# Nanobody design review: chemotaxis protein CheW

The target was the purine-binding chemotaxis protein CheW from Oryzihumus.

Target sequence: MNGTRQLSSFTVDDGLFGLDVEHVQEVIRTPRITPVPLAPPAVLGLANLRGQVVTVLDLRTRLGLEPRPGPGAVTVVVRHEGEVVGLVADAPGDVFEVDEDQQDPPPEALTGPPADLISGTCRLPDRLLLVLDVEQAVRVTAPA

Starting nanobody, numbered sequentially along the chain: EVQLVESGGGLVQAGGSLRLSCVASGITIGNNLMAWYRQPPGNERDWVATIYVFFTSYADSVKGRFTVSRDNAKNTLYLQMNSLEPEDTATYYCWDYLRKIWGQGTLVTVSS

Folding the sequences together gives this model.
Amino acid sequence: MNGTRQLSSFTVDDGLFGLDVEHVQEVIRTPRITPVPLAPPAVLGLANLRGQVVTVLDLRTRLGLEPRPGPGAVTVVVRHEGEVVGLVADAPGDVFEVDEDQQDPPPEALTGPPADLISGTCRLPDRLLLVLDVEQAVRVTAPA
Amino acid sequence: EVQLVESGGGLVQAGGSLRLSCVASGITIGNNLMAWYRQPPGNERDWVATIYVFFTSYADSVKGRFTVSRDNAKNTLYLQMNSLEPEDTATYYCWDYLRKIWGQGTLVTVSS
Repeated sequence: MNGTRQLSSFTVDDGLFGLDVEHVQEVIRTPRITPVPLAPPAVLGLANLRGQVVTVLDLRTRLGLEPRPGPGAVTVVVRHEGEVVGLVADAPGDVFEVDEDQQDPPPEALTGPPADLISGTCRLPDRLLLVLDVEQAVRVTAPA
Repeated sequence: EVQLVESGGGLVQAGGSLRLSCVASGITIGNNLMAWYRQPPGNERDWVATIYVFFTSYADSVKGRFTVSRDNAKNTLYLQMNSLEPEDTATYYCWDYLRKIWGQGTLVTVSS
């Protein structure tokens, strides 16, 4: 087991979320997004990142929050199993190094759409960081 | 000296309502993950409701009747309990996931 873990963090509203840095290709200002007709609700569209066409998902919508006018300010570019997907969030956060004793499994008490996305929690000095399940976070369709 | 103190419990008739409070001292609960649990007499402590920033979750047995909320200005977590049933009789506890602390509990008794 690793003694430390590095998490790239970002916010949606006042909630703090993170992904292992190994899954984060980059964090960029949200690019121009071309909408896709008939796409699932969380799909904002497609973006061209230096010649690569990337599906862009709205993390707000995945978490069950009401949509906002315009996309969030940052896009977390995620790599998972050879695919690259953008996750739009409100703001970037710090990179955190956390020890095993700061990490907990997802609370059994967390239910519904946000719970399907959370793989664990990390206790920081003044706040809890919710760790996203990368596989669930990049899915084009929401779980039932 | 960090502590959570629940209050608002008491005796209420079935169909009635109560609002429980959990006041934090020595810490700021903020937008962190908090929960309500309850322990019916002679039974284990069961999860009731959870709140984190913008979302809430509820046990099936209380959905539609209970509402968890918080007031950060008062550093207080609330549980509004409506349409109470005798099966809701329990000692109610608040739980802070960040600090792993329980309150001392407040007793709710629902009479038929």

All structures and binding outcomes here were predicted by computer, and none was measured.

## Round 1: Leu98 to Phe

Swapping the binder's Leu98 to Phe, in CDR3, caused a large predicted loss against the starting design. Leucine had rested against the target's Arg123, Asp126 and Arg127. The rigid ring may have been too bulky there, but the variant could not be placed reliably on the target, so the cause stayed uncertain.

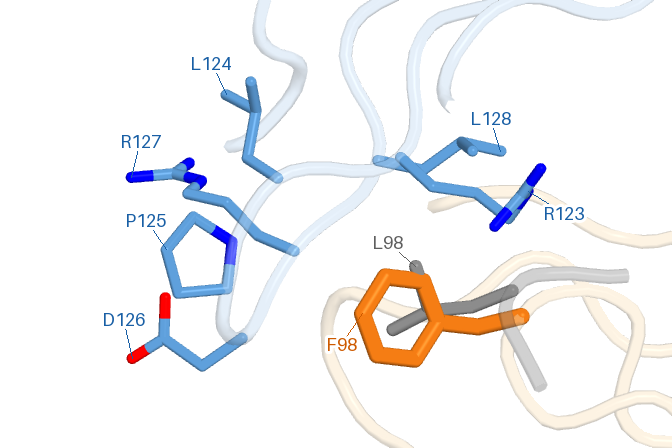
Leu98 to Phe beside target Arg123, Asp126 and Arg127, with the old side chain gray, the new one orange and the target blue. These views use one predicted model apiece and draw its polar contacts as dashes; some don't hold up in repeat predictions, and the text doesn't count them.

## Round 2: Asn31 to Tyr and Phe55 to Met

Together, Asn31 to Tyr in CDR1 and Phe55 to Met in CDR2 gave a predicted gain, and this design became the current lead. Asn31 had only grazed target Asp14, whereas Tyr31 lay against target Arg127 and formed a backbone-to-backbone hydrogen bond with Leu128. Binder Asn32 gave up its own contacts with that stretch.

Met55 kept the contacts with target Leu110 and Pro114 and added Phe17, perhaps because a flexible chain fitted that hydrophobic patch better. Neither swap could be credited alone.

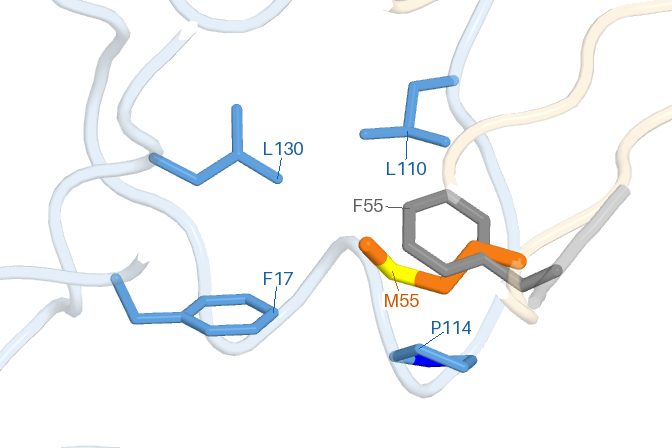
Phe55 to Met among target Phe17, Leu110, Pro114 and Leu130.

## Round 3: Tyr52 to Met and Val53 to Lys

Tyr52 to Met with Val53 to Lys, both in CDR2, brought a large predicted loss and left no dependable model of the complex. Tyr52 had touched target Gly15 and Leu130 and hydrogen-bonded to the backbone of Leu16 and Leu128, while Val53 had met target Asp14 and Gly15. Methionine lacks tyrosine's ring and hydroxyl, a plausible cause, though the lysine may have contributed.

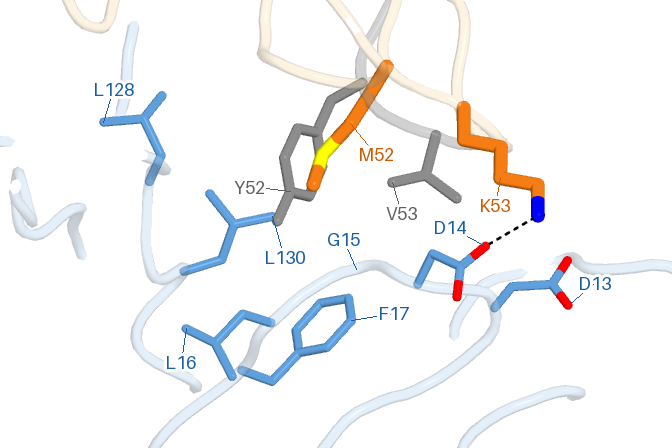
Tyr52 to Met and Val53 to Lys near target Asp14, Gly15, Leu16 and Leu128.

## Round 4: Tyr52 to Ile and Tyr97 to Met

Pairing Tyr52 to Ile with Tyr97 to Met, in CDR3, also produced a large predicted loss. No trustworthy binding arrangement emerged. Isoleucine's side chain could offer the target backbone no hydrogen bonds, and the Tyr97 ring that had covered target Pro107 and Leu128 was gone too. Either removal could have mattered.

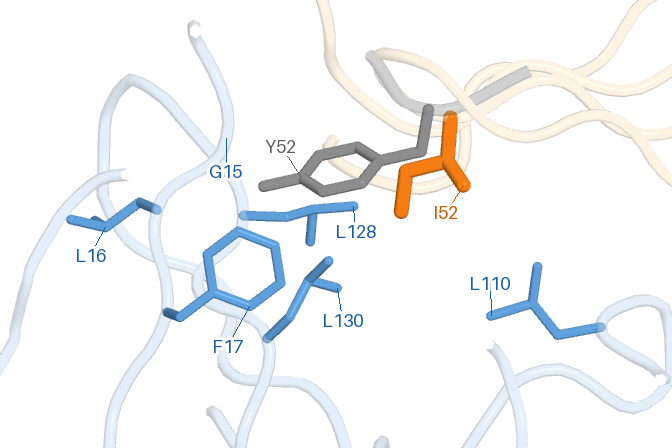
Tyr52 to Ile beside target Gly15, Leu16, Leu128 and Leu130.

## Round 5: Ser57 to Leu

Changing Ser57 to Leu in CDR2 led to a predicted loss. Both residues touched target Leu110, but only serine hydrogen-bonded to the backbone of Thr111. Binder Tyr31 also lost its hold on target Arg127 and Leu128, so the cost may have reflected a wider shift, which a new salt bridge from binder Lys100 to target Asp104 did not offset.

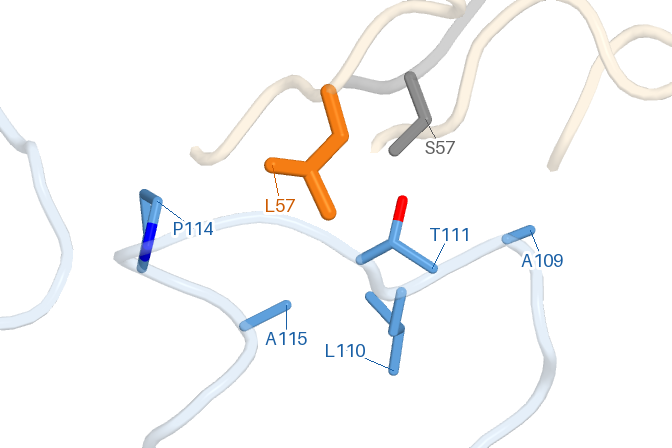
Ser57 to Leu near target Leu110, Thr111 and Pro114.

## Round 6: Phe54 to Tyr and Leu98 to Met

Phe54 to Tyr in CDR2, combined with Leu98 to Met, came out as a predicted loss. Phe54 had nestled against target Phe17, Leu63 and Leu65. Tyrosine met target Asp13 instead, possibly because its hydroxyl was poorly suited to a nonpolar site. Met98 traded target Arg123 for Leu128, and binder Tyr31 again lost its contacts. The two swaps' effects could not be separated.

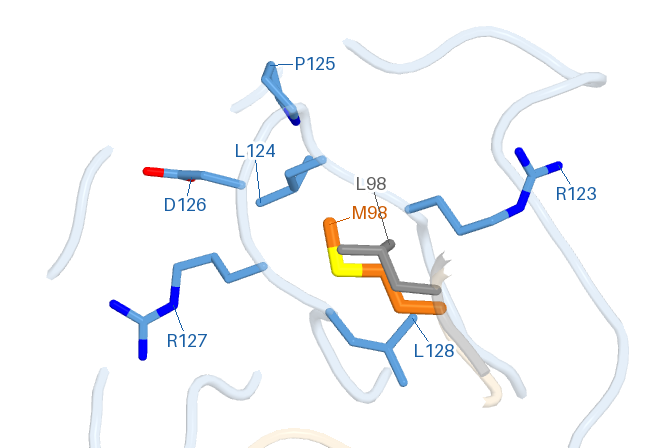
Leu98 to Met beside target Arg123, Asp126, Arg127 and Leu128.

## Round 7: Phe54 to Gln

Phe54 to Gln left predicted binding essentially unchanged, and the current lead stayed. Glutamine only brushed target Asp13, Leu65 and Glu66, but binder Met55 picked up target Leu63 and Leu65, which may have compensated for the ring. Binder Tyr31 lost its backbone bond here too, so that bond alone was unlikely to explain the two preceding losses.

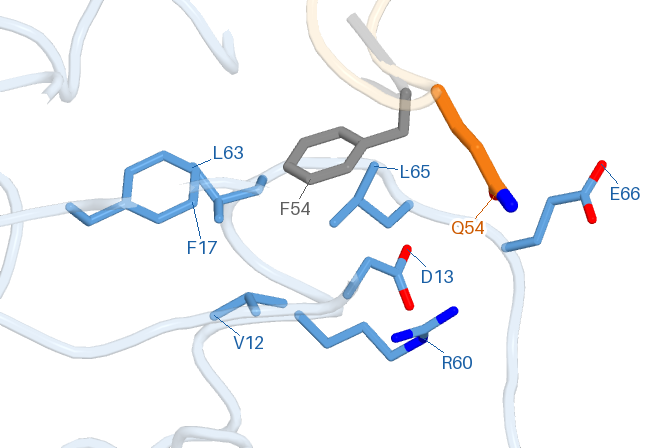
Phe54 to Gln near target Asp13, Phe17, Leu63, Leu65 and Glu66.

## Round 8: Gly30 to Lys

With Gly30 to Lys in CDR1 came a predicted gain, and the swap joined the current lead. Glycine had scarcely reached target Asp14, while lysine lay against it and formed a salt bridge. Placing a positive charge beside this acidic loop was the likely benefit. Binder Tyr52 also gained packing against target Leu128.

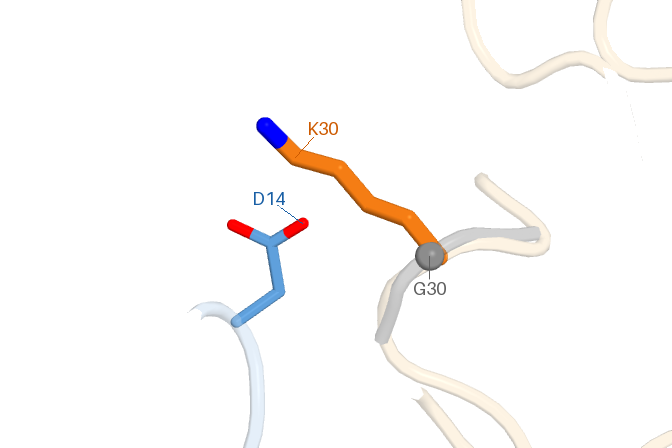
Gly30 to Lys beside target Asp14.

## Round 9: Tyr97 to Leu

Tyr97 to Leu resulted in a predicted loss. In the current lead, the tyrosine spanned target Pro107, Thr121 and Leu128 and hydrogen-bonded to Thr121. Leucine retained only Leu128, and binder Tyr52 lost its hydrogen bond to that residue's backbone. Hydrophobicity alone apparently could not replace the ring's reach and polar tip.

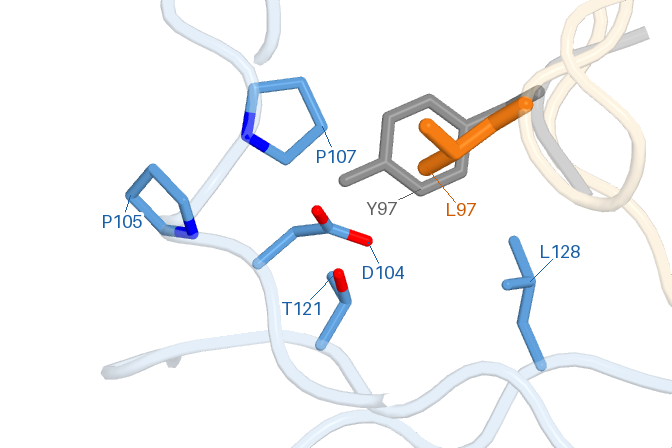
Tyr97 to Leu among target Pro107, Thr121 and Leu128.

## Round 10: Lys100 to Arg

Swapping Lys100 to Arg in CDR3 made no appreciable predicted difference and was not kept. Lysine had made only glancing contact with target Asp104. Arginine formed a salt bridge with it but also approached the positive target Arg123, so attraction and repulsion may have cancelled.

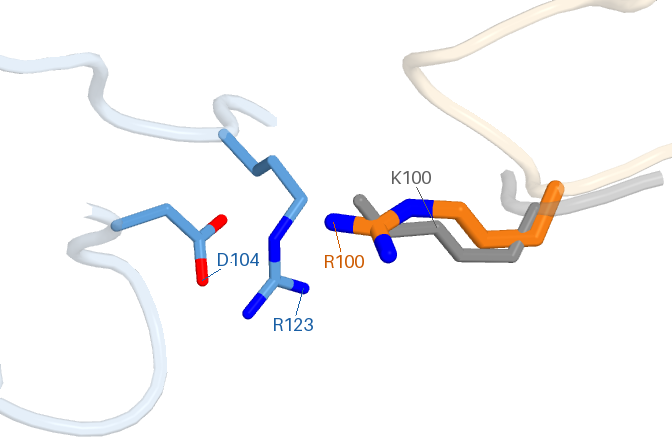
Lys100 to Arg near target Asp104 and Arg123.

## Round 11: Phe54 to Met

After Phe54 to Met, predicted binding held level, and phenylalanine was retained. The ring had been lying against target Leu63 and Leu65, whereas methionine merely skimmed Asp13 and Leu65. Binder Met55 regained target Phe17, a contact lost in round 8, again suggesting that it could cover for its neighbor.

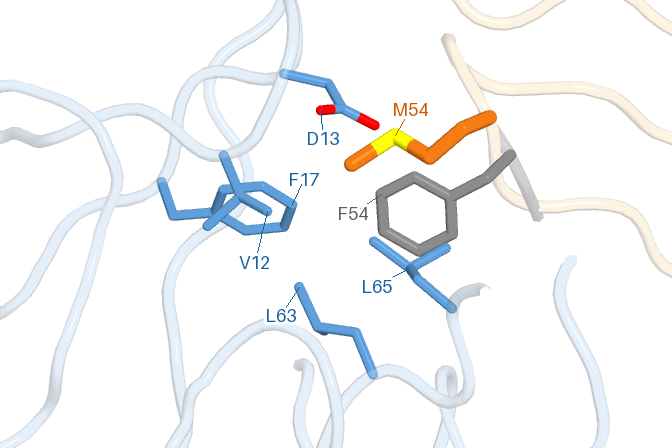
Phe54 to Met near target Asp13, Phe17, Leu63 and Leu65.

## Round 12: Val53 to Ala

Val53 to Ala yielded a predicted gain and was carried into the current lead. Alanine kept valine's contact with target Asp14 but dropped Gly15, and binder Met55 reached target Phe17. A smaller side chain may have let CDR2 settle more comfortably, although the contacts did not clearly explain the gain.

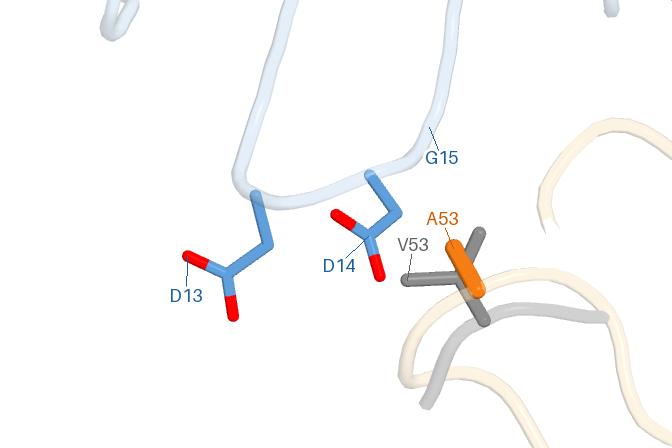
Val53 to Ala beside target Asp13, Asp14 and Gly15.

## Round 13: Lys100 to Arg

Lys100 to Arg, now on the Ala53 background, was again neutral in the prediction and was left out. Lysine had no consistent partner here. Arginine once more bridged to target Asp104 while sitting near Arg123, consistent with the same electrostatic trade-off.

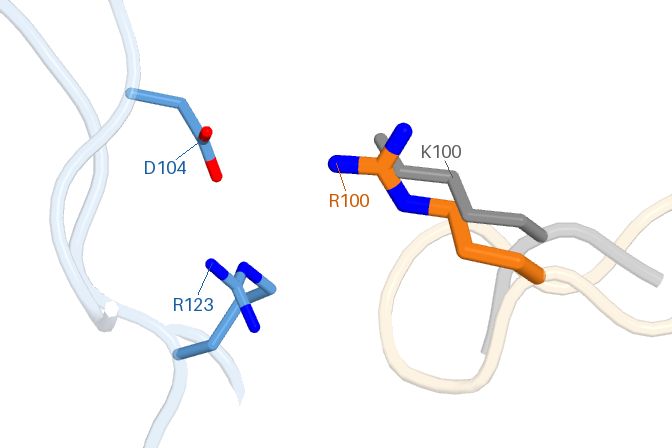
Lys100 to Arg with target Asp104 and Arg123.

## Round 14: Ala53 to Phe and Phe54 to Val

Ala53 to Phe plus Phe54 to Val ended in a predicted loss. Phe53 spread across target Asp13, Asp14, Gly15, Phe17 and Leu65. However, Val54 reached only target Leu65, where Phe54 had also covered Val12, Phe17 and Leu63. Binder Met55 lost target Phe17 and Leu110, and binder Tyr52 lost packing against target Leu128. The relocated ring may have crowded its neighbors, but neither swap was tested alone.

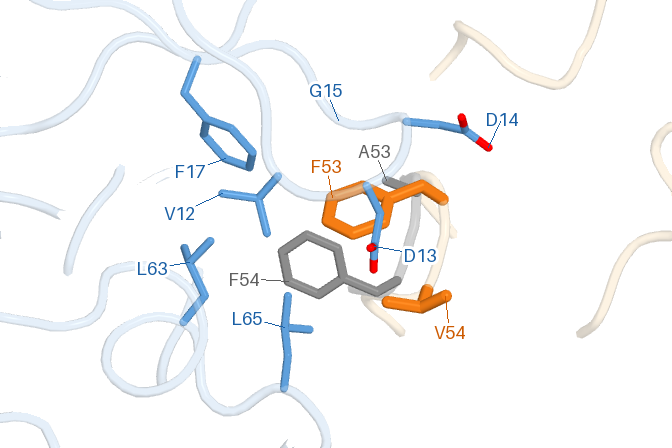
Ala53 to Phe and Phe54 to Val near target Asp14, Phe17, Leu63 and Leu65.

## Round 15: Ser57 to Leu

On the current lead, Ser57 to Leu gave neither a predicted gain nor a loss, and serine stayed. Leucine gave up target Thr111 and its backbone hydrogen bond, kept Leu110 and added Pro114. That added contact, absent in round 5, may have helped balance the exchange.

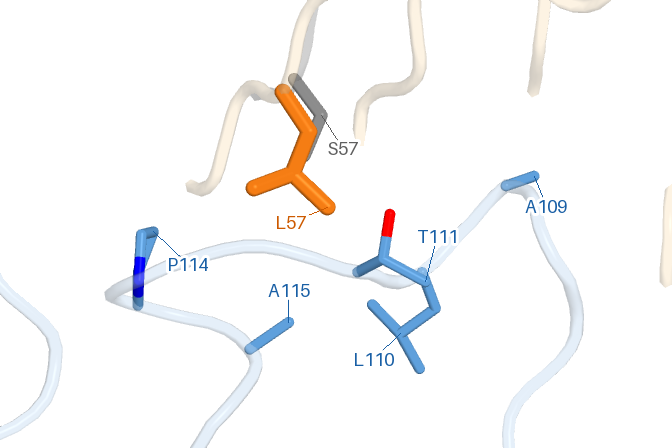
Ser57 to Leu beside target Leu110, Thr111 and Pro114.

## Gly30 to Lys, Asn31 to Tyr, Val53 to Ala and Phe55 to Met

The best design came from round 12. It carried these four swaps and showed a large predicted gain over the start, with a confidently modelled interface.

Final sequence: EVQLVESGGGLVQAGGSLRLSCVASGITIKYNLMAWYRQPPGNERDWVATIYAFMTSYADSVKGRFTVSRDNAKNTLYLQMNSLEPEDTATYYCWDYLRKIWGQGTLVTVSS

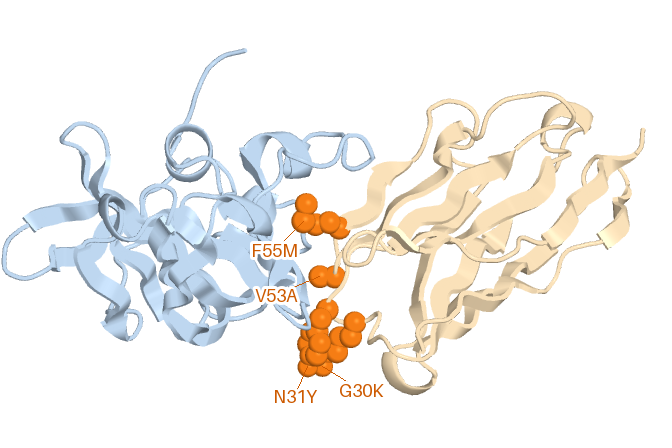
The whole final complex, with the target pale blue, the binder pale orange and the changed side chains as orange spheres.

## What the predictions favored against CheW

The predictions favored tyrosine at binder positions 52 and 97, where each combined packing around target Leu128 with hydrogen bonding. The evidence for Tyr97 was direct, while Tyr52 was replaced only in paired swaps. Leucine suited position 98, and Tyr31 with Met55 helped as a pair, engaging the target's Arg127 strand and hydrophobic patch respectively.

Near target Asp14, the preference was for a positive residue at binder position 30 and a small one at 53. In the final model Lys30 still touched Asp14, although the salt bridge came from the binder's framework Arg70. Binder position 54 tolerated Gln or Met in place of Phe, position 100 accepted Lys or Arg, and serine was the safer choice at 57.

The predictions argued against Phe at 98, against replacing Tyr52 or Tyr97 with nonaromatic hydrophobic residues, and against the pairs Tyr54 with Met98 and Phe53 with Val54.